# Reshaping a nanobody paratope against an archaeal HEPN domain

The target is a HEPN domain-containing protein from *Candidatus Bathyarchaeota* archaeon, and the sequence used may be a single domain of it. HEPN domains are small helical bundles, many of which are found in proteins that act on RNA.

Target sequence: MSEAKPSGDDYLFEIAVFLATSALNCMDEPHLYGPFRLLDALSKIVDLPKYAPCLKEDPFLQRIKAIVDEKKFLIMYNVEEFRRAIDEVVKMLAKELKRRYLETSDKEK

The binder is a nanobody, a single antibody domain that reaches its target mainly through three loops, CDR1 to CDR3. Residues are numbered sequentially along each chain.

Starting nanobody sequence: QVQLVESGGGLVQVGGSLRLSCVVSGSIRSSDEMGWYRQAPGKRREMVADIFYNGAAFYAGSVKGRFTISRDNAKKTSYLQMNNVKPEDTGVYYCRLHNFVQYWGQGTQVTVSS

Structure prediction before any mutation:
Amino acid sequence: MSEAKPSGDDYLFEIAVFLATSALNCMDEPHLYGPFRLLDALSKIVDLPKYAPCLKEDPFLQRIKAIVDEKKFLIMYNVEEFRRAIDEVVKMLAKELKRRYLETSDKEK
Amino acid sequence: QVQLVESGGGLVQVGGSLRLSCVVSGSIRSSDEMGWYRQAPGKRREMVADIFYNGAAFYAGSVKGRFTISRDNAKKTSYLQMNNVKPEDTGVYYCRLHNFVQYWGQGTQVTVSS
């Protein structure tokens, strides 16, 4: 962990820098670095409430982060297992997004 | 400020070995990647190897099986062991530290001679 903890605004800015530099670096990196960097960014976004107290930690996203942090290194050993892990994460997110949309629609009524 | 100091470059004969080192001054984070890139004259800089804090490593296909990257987190140092070198390995080797931004060393020349 770094010696200094950034403010929430600083942490958000660092994520923006990470995304932009990752996009540039992927031009010269192996092609699977793209998915790897995107999963890194997802994991960093899930940590945002640790730096911005106005945001609540999301137990569902914490579970996603745990999967991502464990599985992202599979690209070094087993690309097919890496693909399956990403597919699982995407399906989990899609299902939860649909559930939250239905919940939000009920509240608007 | 973060500074990267490479050492170990030089002249090496085809089939020989060379070990590069890169020491990082300043803070590093647990998510930091350390890596080695190289650039031959007239070509784009290309990735050679990257190593993550947990020891997981990536290699370019052209060096896999011949080069080994390692890191010593306590010393903030990465190593590139270059074995069975080929003329195509000639170039300037740059150490890279990647966290939210990139930091580069000034480079060290590796020249493979027959």

The site mixes greasy and charged surface. Target Tyr33, Phe36, Phe73 and Met76, all on helices, form a largely apolar area that the starting design covered with CDR2. Near it lie target Glu29, on a loop, and target Arg37, on a helix. Binder Arg96 in CDR3 formed a salt bridge with Glu29, and binder Glu33 in CDR1 formed one with Arg37. The tip of CDR3 lay near target Glu14, Val17 and Lys44.

All structures and all effects on binding described here were computed by a model; none was measured in the laboratory.

## p.Arg29Tyr + p.Asp50Tyr

The first variant changed one residue in CDR1 and one in CDR2. Arg29 made only marginal contact with target Ser2. Asp50 hydrogen-bonded to target Tyr33 and packed against it, although its negative charge also sat close to that of Glu29. The pair was predicted to diminish binding, and the starting design was kept. No reliable pose emerged for the variant, so its new contacts cannot be read. One possible reason is that tyrosine lacks the charge of either residue it replaced.

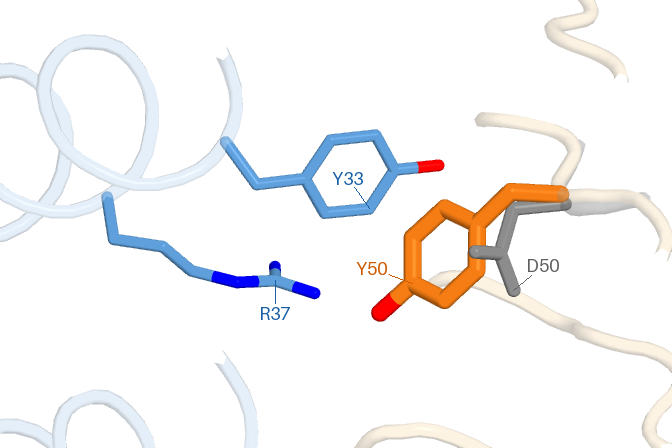
p.Asp50Tyr laid onto the earlier design's pose, with the old side chain in gray, the new one in orange and target Tyr33 and Arg37 in blue. The close-ups each come from a single predicted structure, whose polar contacts are dashed; a bond that most other predictions lack is treated as absent in the text.

## p.Arg29Phe + p.Arg96Asn

Here Arg29 became phenylalanine, while in CDR3 Arg96 became asparagine. Arg96 held the salt bridge with target Glu29, at the cost of lying near the like-charged Arg37. The double substitution was predicted to be strongly deleterious, and the starting design remained the best design so far. The modelled pose was again too uncertain to show what replaced the lost contacts. Asparagine is uncharged and cannot form a salt bridge with Glu29, which probably contributed.

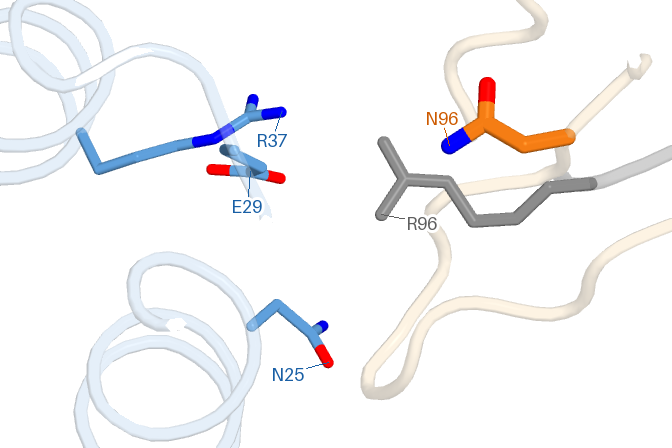
p.Arg96Asn, shown with target Asn25, Glu29 and Arg37.

## p.Ser31Gly + p.Asp50Arg

Ser31, in CDR1, had no lasting contact with the target. Asp50 was the CDR2 residue bonded to target Tyr33, and arginine reversed its charge. Predicted binding fell, so neither substitution was carried forward. Yet Arg50 kept the hydrogen bond and the packing to Tyr33 and gained a salt bridge with Glu29, while His98 picked up hydrogen bonds to Thr21 and Arg37. The one visible drawback was the new positive charge near target Arg37, which may have offset some of these gains.

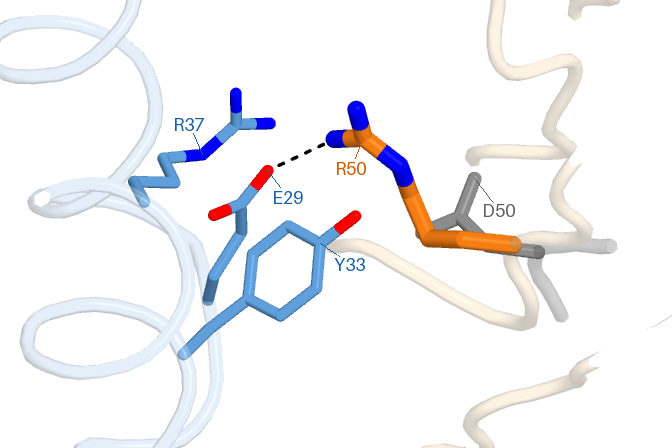
p.Asp50Arg, shown with target Glu29, Tyr33 and Arg37.

## p.Arg29Asp + p.Phe52Leu

This variant reversed the charge at position 29 and trimmed Phe52, the CDR2 residue that packed on target Phe36, Phe73 and Met76. It was predicted to be deleterious, and the starting design stood. The model did not settle on a dependable pose, so the new contacts are unknown. Leucine is apolar but smaller than phenylalanine and not aromatic, so it may have filled this greasy area less well.

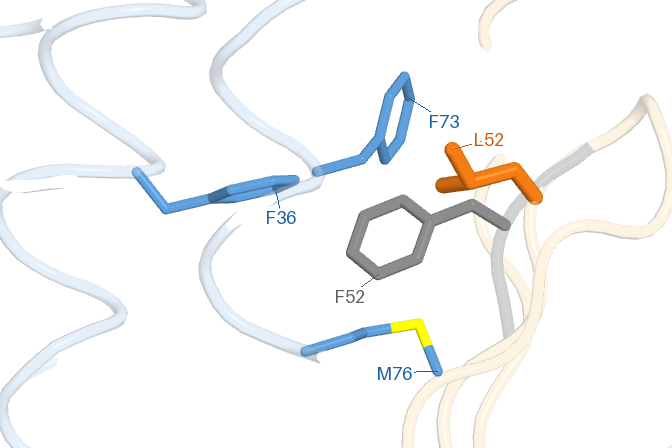
p.Phe52Leu, shown with target Phe36, Phe73 and Met76.

## p.Asp50Ile + p.Phe58Ile + p.Arg96His

Three contact residues changed together. Asp50 bonded to target Tyr33, Phe58 in CDR2 packed on Tyr33, Ile75 and Met76, and Arg96 formed the salt bridge with Glu29. Together the substitutions were predicted to diminish binding, and all three were dropped. Ile50 still packed on Tyr33 but lost the hydrogen bond, Ile58 no longer reached Ile75, and His96 merely grazed Asn25. New contacts from Glu33 and Met47 did not make up the difference. Loss of the salt bridge with Glu29 is a likely contributor, though the three effects cannot be separated.

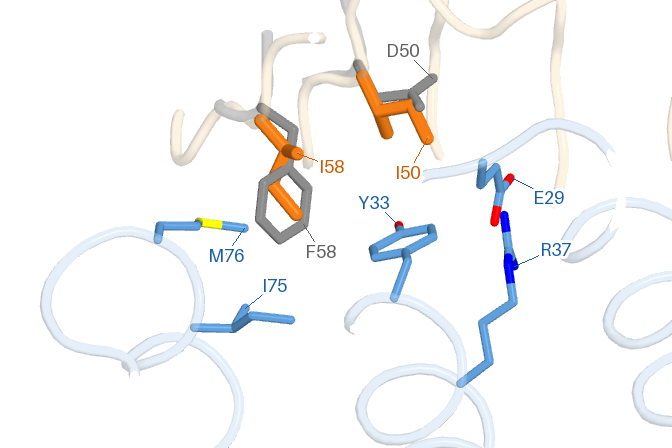
p.Asp50Ile and p.Phe58Ile, shown with target Glu29, Tyr33, Arg37, Ile75 and Met76.

## p.Ala56Val + p.His98Phe

Ala56, in CDR2, packed on target Phe73 and Met76. His98, in CDR3, lay near Phe18, Thr21, Ser22, Asn25 and Arg37 without engaging any of them firmly. This variant was predicted to boost binding, and it became the best design so far, with Val56 and Phe98 both carried forward. Phe98 now packed firmly on Phe18, Thr21 and Arg37, while Val56 packed on Phe73 and Tyr77. Both new side chains offer more apolar surface, a plausible reason for the gain, but the two were not tested apart.

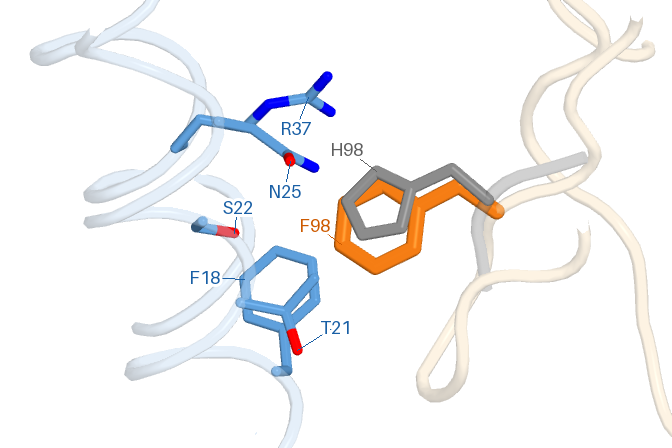
p.His98Phe, shown with target Phe18, Thr21, Ser22, Asn25 and Arg37.

## p.Phe52Leu + p.Asn54Glu

In the new background, Phe52 packed on target Phe36 and Phe73, and its CDR2 neighbour Asn54 also packed on Phe73. Changing them to leucine and glutamate was predicted to be deleterious, so the Val56 and Phe98 design stayed in place. Leu52 kept both of its partners, but Glu54 made only slight contact with Phe73. A negative charge beside an aromatic, apolar side chain is a poor match, which may explain part of the loss.

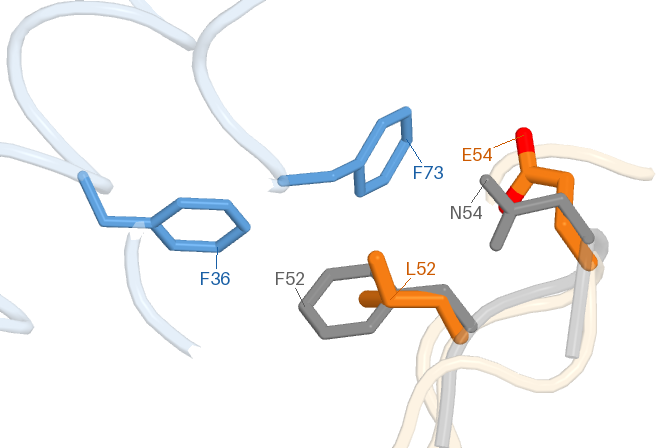
p.Phe52Leu and p.Asn54Glu, shown with target Phe36 and Phe73.

## p.Phe58Thr + p.Phe100Leu

Phe58 packed on target Tyr33, Phe36, Ile75 and Met76. Phe100, near the tip of CDR3, packed on Tyr11, Glu14, Ile15 and Lys44. The variant was predicted to diminish binding and was not adopted. Leu100 retained every one of the old partners. Thr58 hydrogen-bonded to Tyr33 but packed only on Met76, so the likelier cause is the smaller, more polar side chain at position 58.

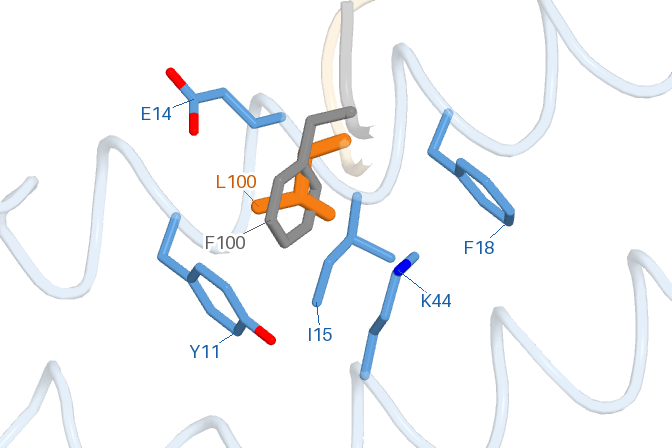
p.Phe100Leu, shown with target Tyr11, Glu14, Ile15, Phe18 and Lys44.

## p.Phe58Tyr + p.Gln102Ser

Phe58 had the same four partners as before, and Gln102, in CDR3, packed on target Thr21 and hydrogen-bonded to Asn25. This pair was predicted to be neutral, and the best design so far was left unchanged. Tyr58 packed on Pro30, Tyr33 and Met76, and Ser102 kept the bond to Asn25. Phe100 shifted from Tyr11 to Phe18, and its backbone gained a hydrogen bond to Thr21. Tyrosine keeps the aromatic ring of phenylalanine, which may be why the change was tolerated.

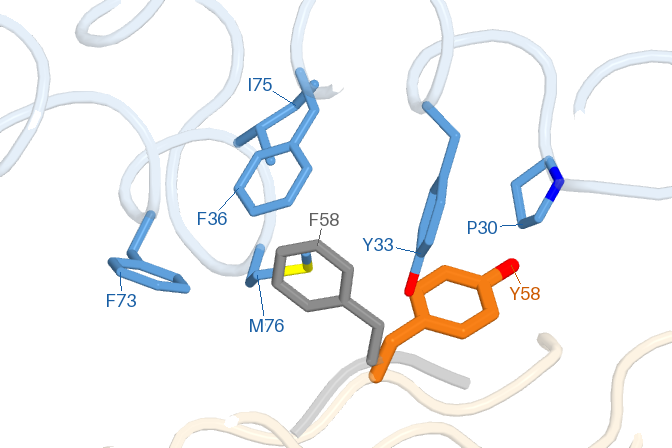
p.Phe58Tyr, shown with target Pro30, Tyr33, Phe36, Phe73, Ile75 and Met76.

## p.Arg29Lys + p.Val56Phe + p.Arg96Ala

By this stage Arg29 formed a salt bridge with target Glu14, Val56 packed on Phe73 and Tyr77, and Arg96 still paired with Glu29. Replacing all three was predicted to diminish binding severely, and the best design so far held its place. The pose was too poorly defined to assign new contacts. Alanine carries no charge to answer Glu29, so the loss of that salt bridge probably mattered, but the share owed to each substitution is unknown.

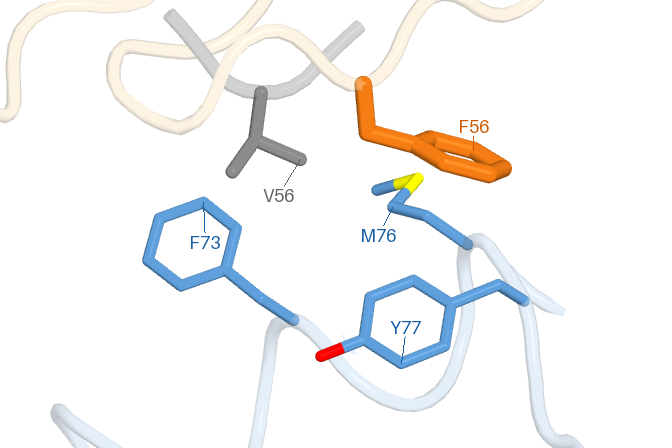
p.Val56Phe, shown with target Phe73, Met76 and Tyr77.

## p.Arg29Ser + p.Asn54Gly + p.Val56Ala

Again Arg29 was bonded to target Glu14, Asn54 packed on Phe73, and Val56 packed on Phe73 and Tyr77. This time all three received smaller side chains, with alanine restoring the starting residue at position 56. The result was predicted to be deleterious, and none of the three was kept. Ser29 and Gly54 had no lasting contact with the target, while Ala56 packed on Phe73 and Met76. The simplest inference is that too much side chain was removed.

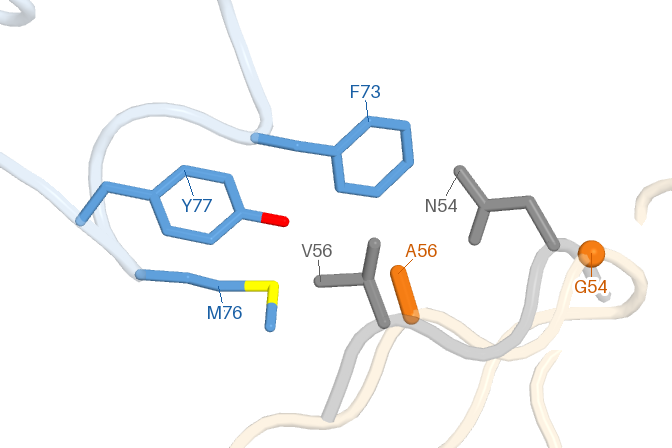
p.Asn54Gly and p.Val56Ala, shown with target Phe73, Met76 and Tyr77.

## p.Tyr53Asp + p.Phe58Tyr + p.Gln102Asn

Tyr53, in CDR2, had no steady contact with the target. Phe58 packed on target Tyr33, Phe36, Ile75 and Met76, and Gln102 packed on Thr21 and bonded to Asn25. The combination was predicted to be beneficial, so Asp53, Tyr58 and Asn102 joined Val56 and Phe98 in the best design so far. Tyr58 packed on Pro30, Tyr33 and Met76, Asn102 kept the bond to Asn25, and Phe52 added packing on Tyr33. Asp53 still touched nothing steadily. The contacts do not clearly explain the gain, and p.Phe58Tyr had been neutral when paired with Ser102.

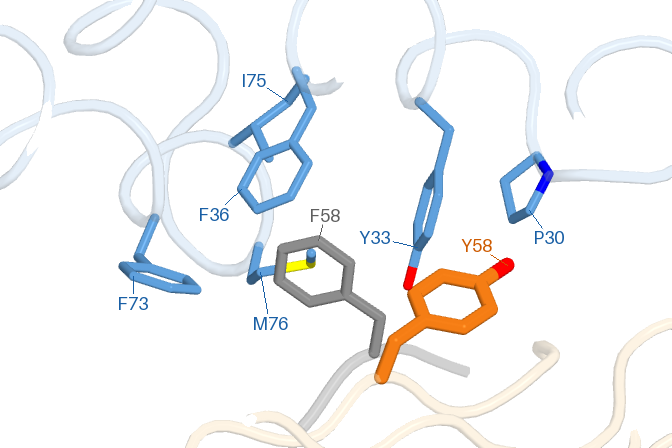
p.Phe58Tyr, shown with target Pro30, Tyr33, Phe36, Phe73, Ile75 and Met76.

## p.Phe52Trp + p.Val101Ser

Phe52 now packed on target Tyr33, Phe36, Phe73 and Met76. Val101, in CDR3, had only light contact with Val17 and Thr21. Predicted binding was essentially unchanged, and the best design so far was retained. Trp52 kept all four partners and Ser101 the same light contacts, although Met47 lost its packing on Glu29 and Tyr33. Tryptophan is also large and aromatic, which probably suited it to the same apolar area.

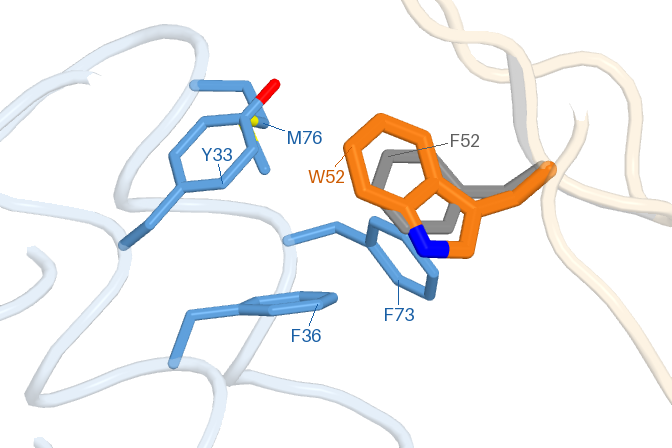
p.Phe52Trp, shown with target Tyr33, Phe36, Phe73 and Met76.

## p.Asn54Trp + p.Val56Phe + p.Phe100Asn

Asn54 packed on target Phe73, Val56 on Phe73, Met76 and Tyr77, and Phe100 on Glu14 and Phe18, with a backbone hydrogen bond to Thr21. Together, these substitutions were predicted to diminish binding, and they were set aside. Trp54 gained packing on Phe36 and Met76, but Phe56 kept only Met76, and Phe52 and Tyr58 each lost partners. Asn100 retained just the backbone bond. Crowding by two bulky CDR2 side chains is a reasonable inference.

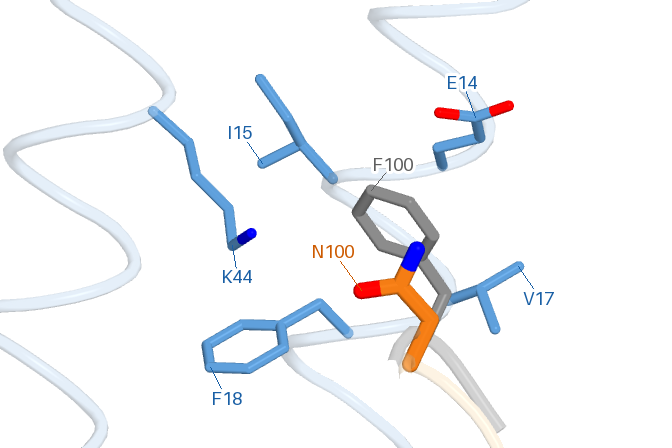
p.Phe100Asn, shown with target Glu14, Ile15, Val17, Phe18 and Lys44.

## p.Val56Ile + p.Phe100Leu

The same two contact positions, 56 and 100, next received other apolar side chains. Val56 packed on target Phe73, Met76 and Tyr77, and Phe100 on Glu14 and Phe18. The variant was predicted to be neutral, and neither substitution was carried forward. Ile56 let go of Tyr77 and Leu100 of Phe18, though the backbone bond from position 100 to Thr21 survived. Preserving apolar character at both positions may have limited the cost.

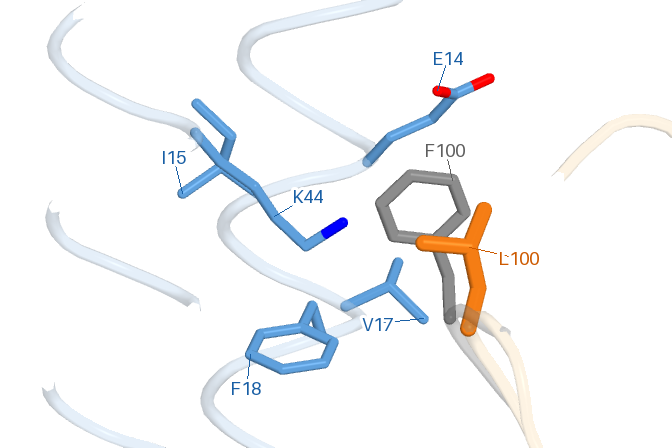
p.Phe100Leu, shown with target Glu14, Ile15, Val17, Phe18 and Lys44.

## p.Arg29His + p.Val56Asp + p.Phe100Tyr

Arg29 packed on target Glu3 and formed a salt bridge with Glu14. Val56 and Phe100 had the partners just described. Binding was predicted to be about the same, so the best design so far did not change. His29 lost steady contact, and Met47 lost its packing on Glu29 and Tyr33. Asp56, however, hydrogen-bonded to Tyr77 and packed on it, while Tyr100 packed on Val17 and Phe18. The new polar contact at Tyr77 may have helped to balance the losses.

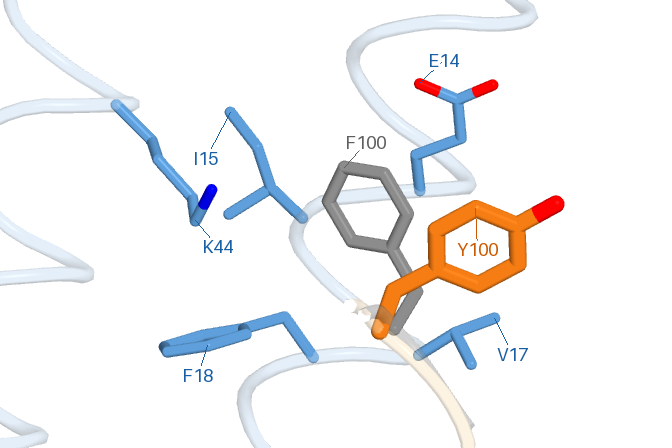
p.Phe100Tyr, shown with target Glu14, Ile15, Val17, Phe18 and Lys44.

## p.Phe52Tyr + p.Phe98Tyr + p.Phe100Arg

Three phenylalanines were replaced. Phe52 covered target Tyr33, Phe36, Phe73 and Met76, Phe98 packed on Phe18, Thr21 and Arg37, and Phe100 packed on Glu14 and Phe18. The variant was predicted to be deleterious and was rejected. Several contacts nevertheless appeared: Tyr52 bonded to Tyr33, Tyr98 to Thr21 and Ser22, and Arg100 formed a salt bridge with Glu14, while Arg29 lost its own. The contacts do not explain why the balance was unfavorable.

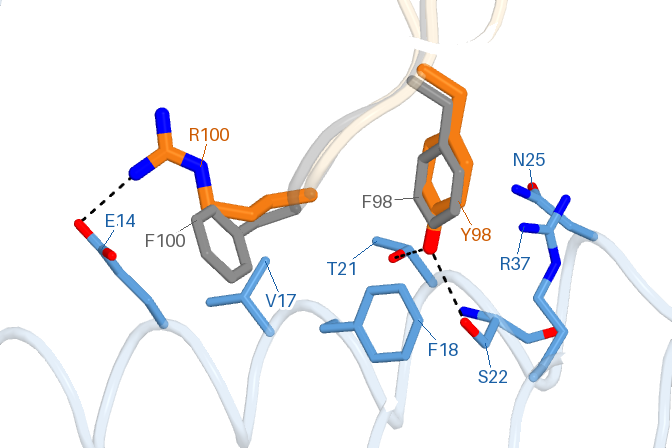
p.Phe98Tyr and p.Phe100Arg, shown with target Glu14, Val17, Phe18, Thr21, Ser22, Asn25 and Arg37.

## p.Asp50Leu + p.Phe98Tyr + p.Phe100Glu

Asp50 still hydrogen-bonded to target Tyr33, and Phe98 and Phe100 had their usual apolar partners in CDR3. This combination was predicted to be strongly deleterious, and the best design so far was again retained. Leu50 packed on Tyr33 without the hydrogen bond, and Tyr98 bonded to Ser22 but lost Thr21. Glu100 formed a salt bridge with Lys44 while sitting close to the like-charged Glu14. That repulsion is a plausible contributor among several changes.

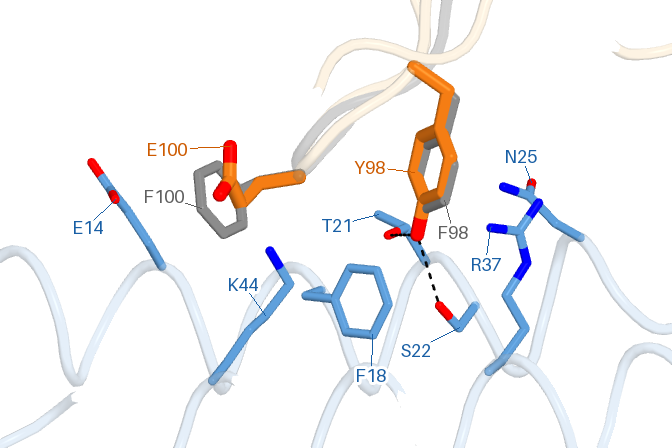
p.Phe98Tyr and p.Phe100Glu, shown with target Glu14, Phe18, Thr21, Ser22, Asn25, Arg37 and Lys44.

## The final design

The best design overall was the one carrying p.Tyr53Asp + p.Ala56Val + p.Phe58Tyr + p.His98Phe + p.Gln102Asn. It is predicted to bind far better than the starting nanobody, with moderate confidence in the modelled interface.

Final nanobody sequence: QVQLVESGGGLVQVGGSLRLSCVVSGSIRSSDEMGWYRQAPGKRREMVADIFDNGVAYYAGSVKGRFTISRDNAKKTSYLQMNNVKPEDTGVYYCRLFNFVNYWGQGTQVTVSS

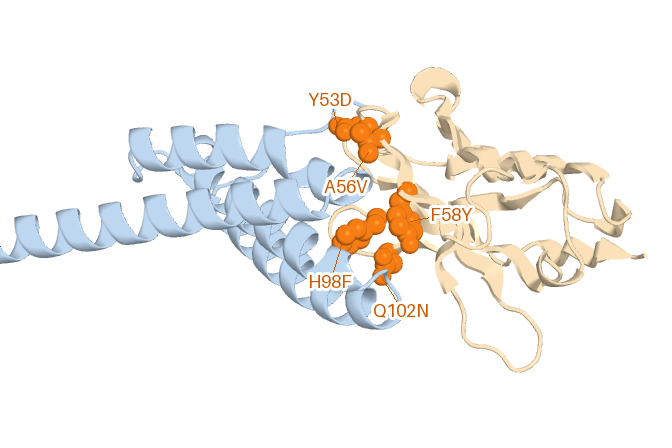
The whole final complex, with the target in pale blue, the binder in pale orange and the side chains that differ from the start as orange spheres.

## What this target wants from a binder

The predictions favor a broad apolar CDR2 surface over target Tyr33, Phe36, Phe73 and Met76. Position 52 seems to call for a large aromatic side chain: phenylalanine served well and tryptophan was tolerated, while variants with leucine or tyrosine fared worse. At position 58, an aromatic looks preferable to isoleucine or threonine. Position 56 is more forgiving, since valine, isoleucine and even aspartate appeared in designs of similar predicted strength, whereas both variants with phenylalanine did worse. Asparagine at position 54 is best left alone on present evidence.

In CDR3, Arg96 appears valuable opposite target Glu29, as every variant that lost its positive charge was predicted to bind less well. Phenylalanine at position 98 suits the surface around Phe18, Thr21 and Arg37, and both variants with tyrosine there declined. Position 100 accepted leucine or tyrosine in neutral combinations, but asparagine and charged residues appeared only in poorer ones. At position 102, a small polar residue can keep the hydrogen bond to Asn25.

Asp50 is also worth keeping for its hydrogen bond to Tyr33, as all its replacements accompanied losses. Arg29 can bond to Glu14, yet one variant without it held level, so its importance is less certain. Most of these substitutions were tested in company, so the lessons are leads to test singly, not settled rules. The main things to avoid are shrinking the aromatic contacts, placing a negative charge near Glu14 or Phe73, and giving up the positive charge that faces Glu29.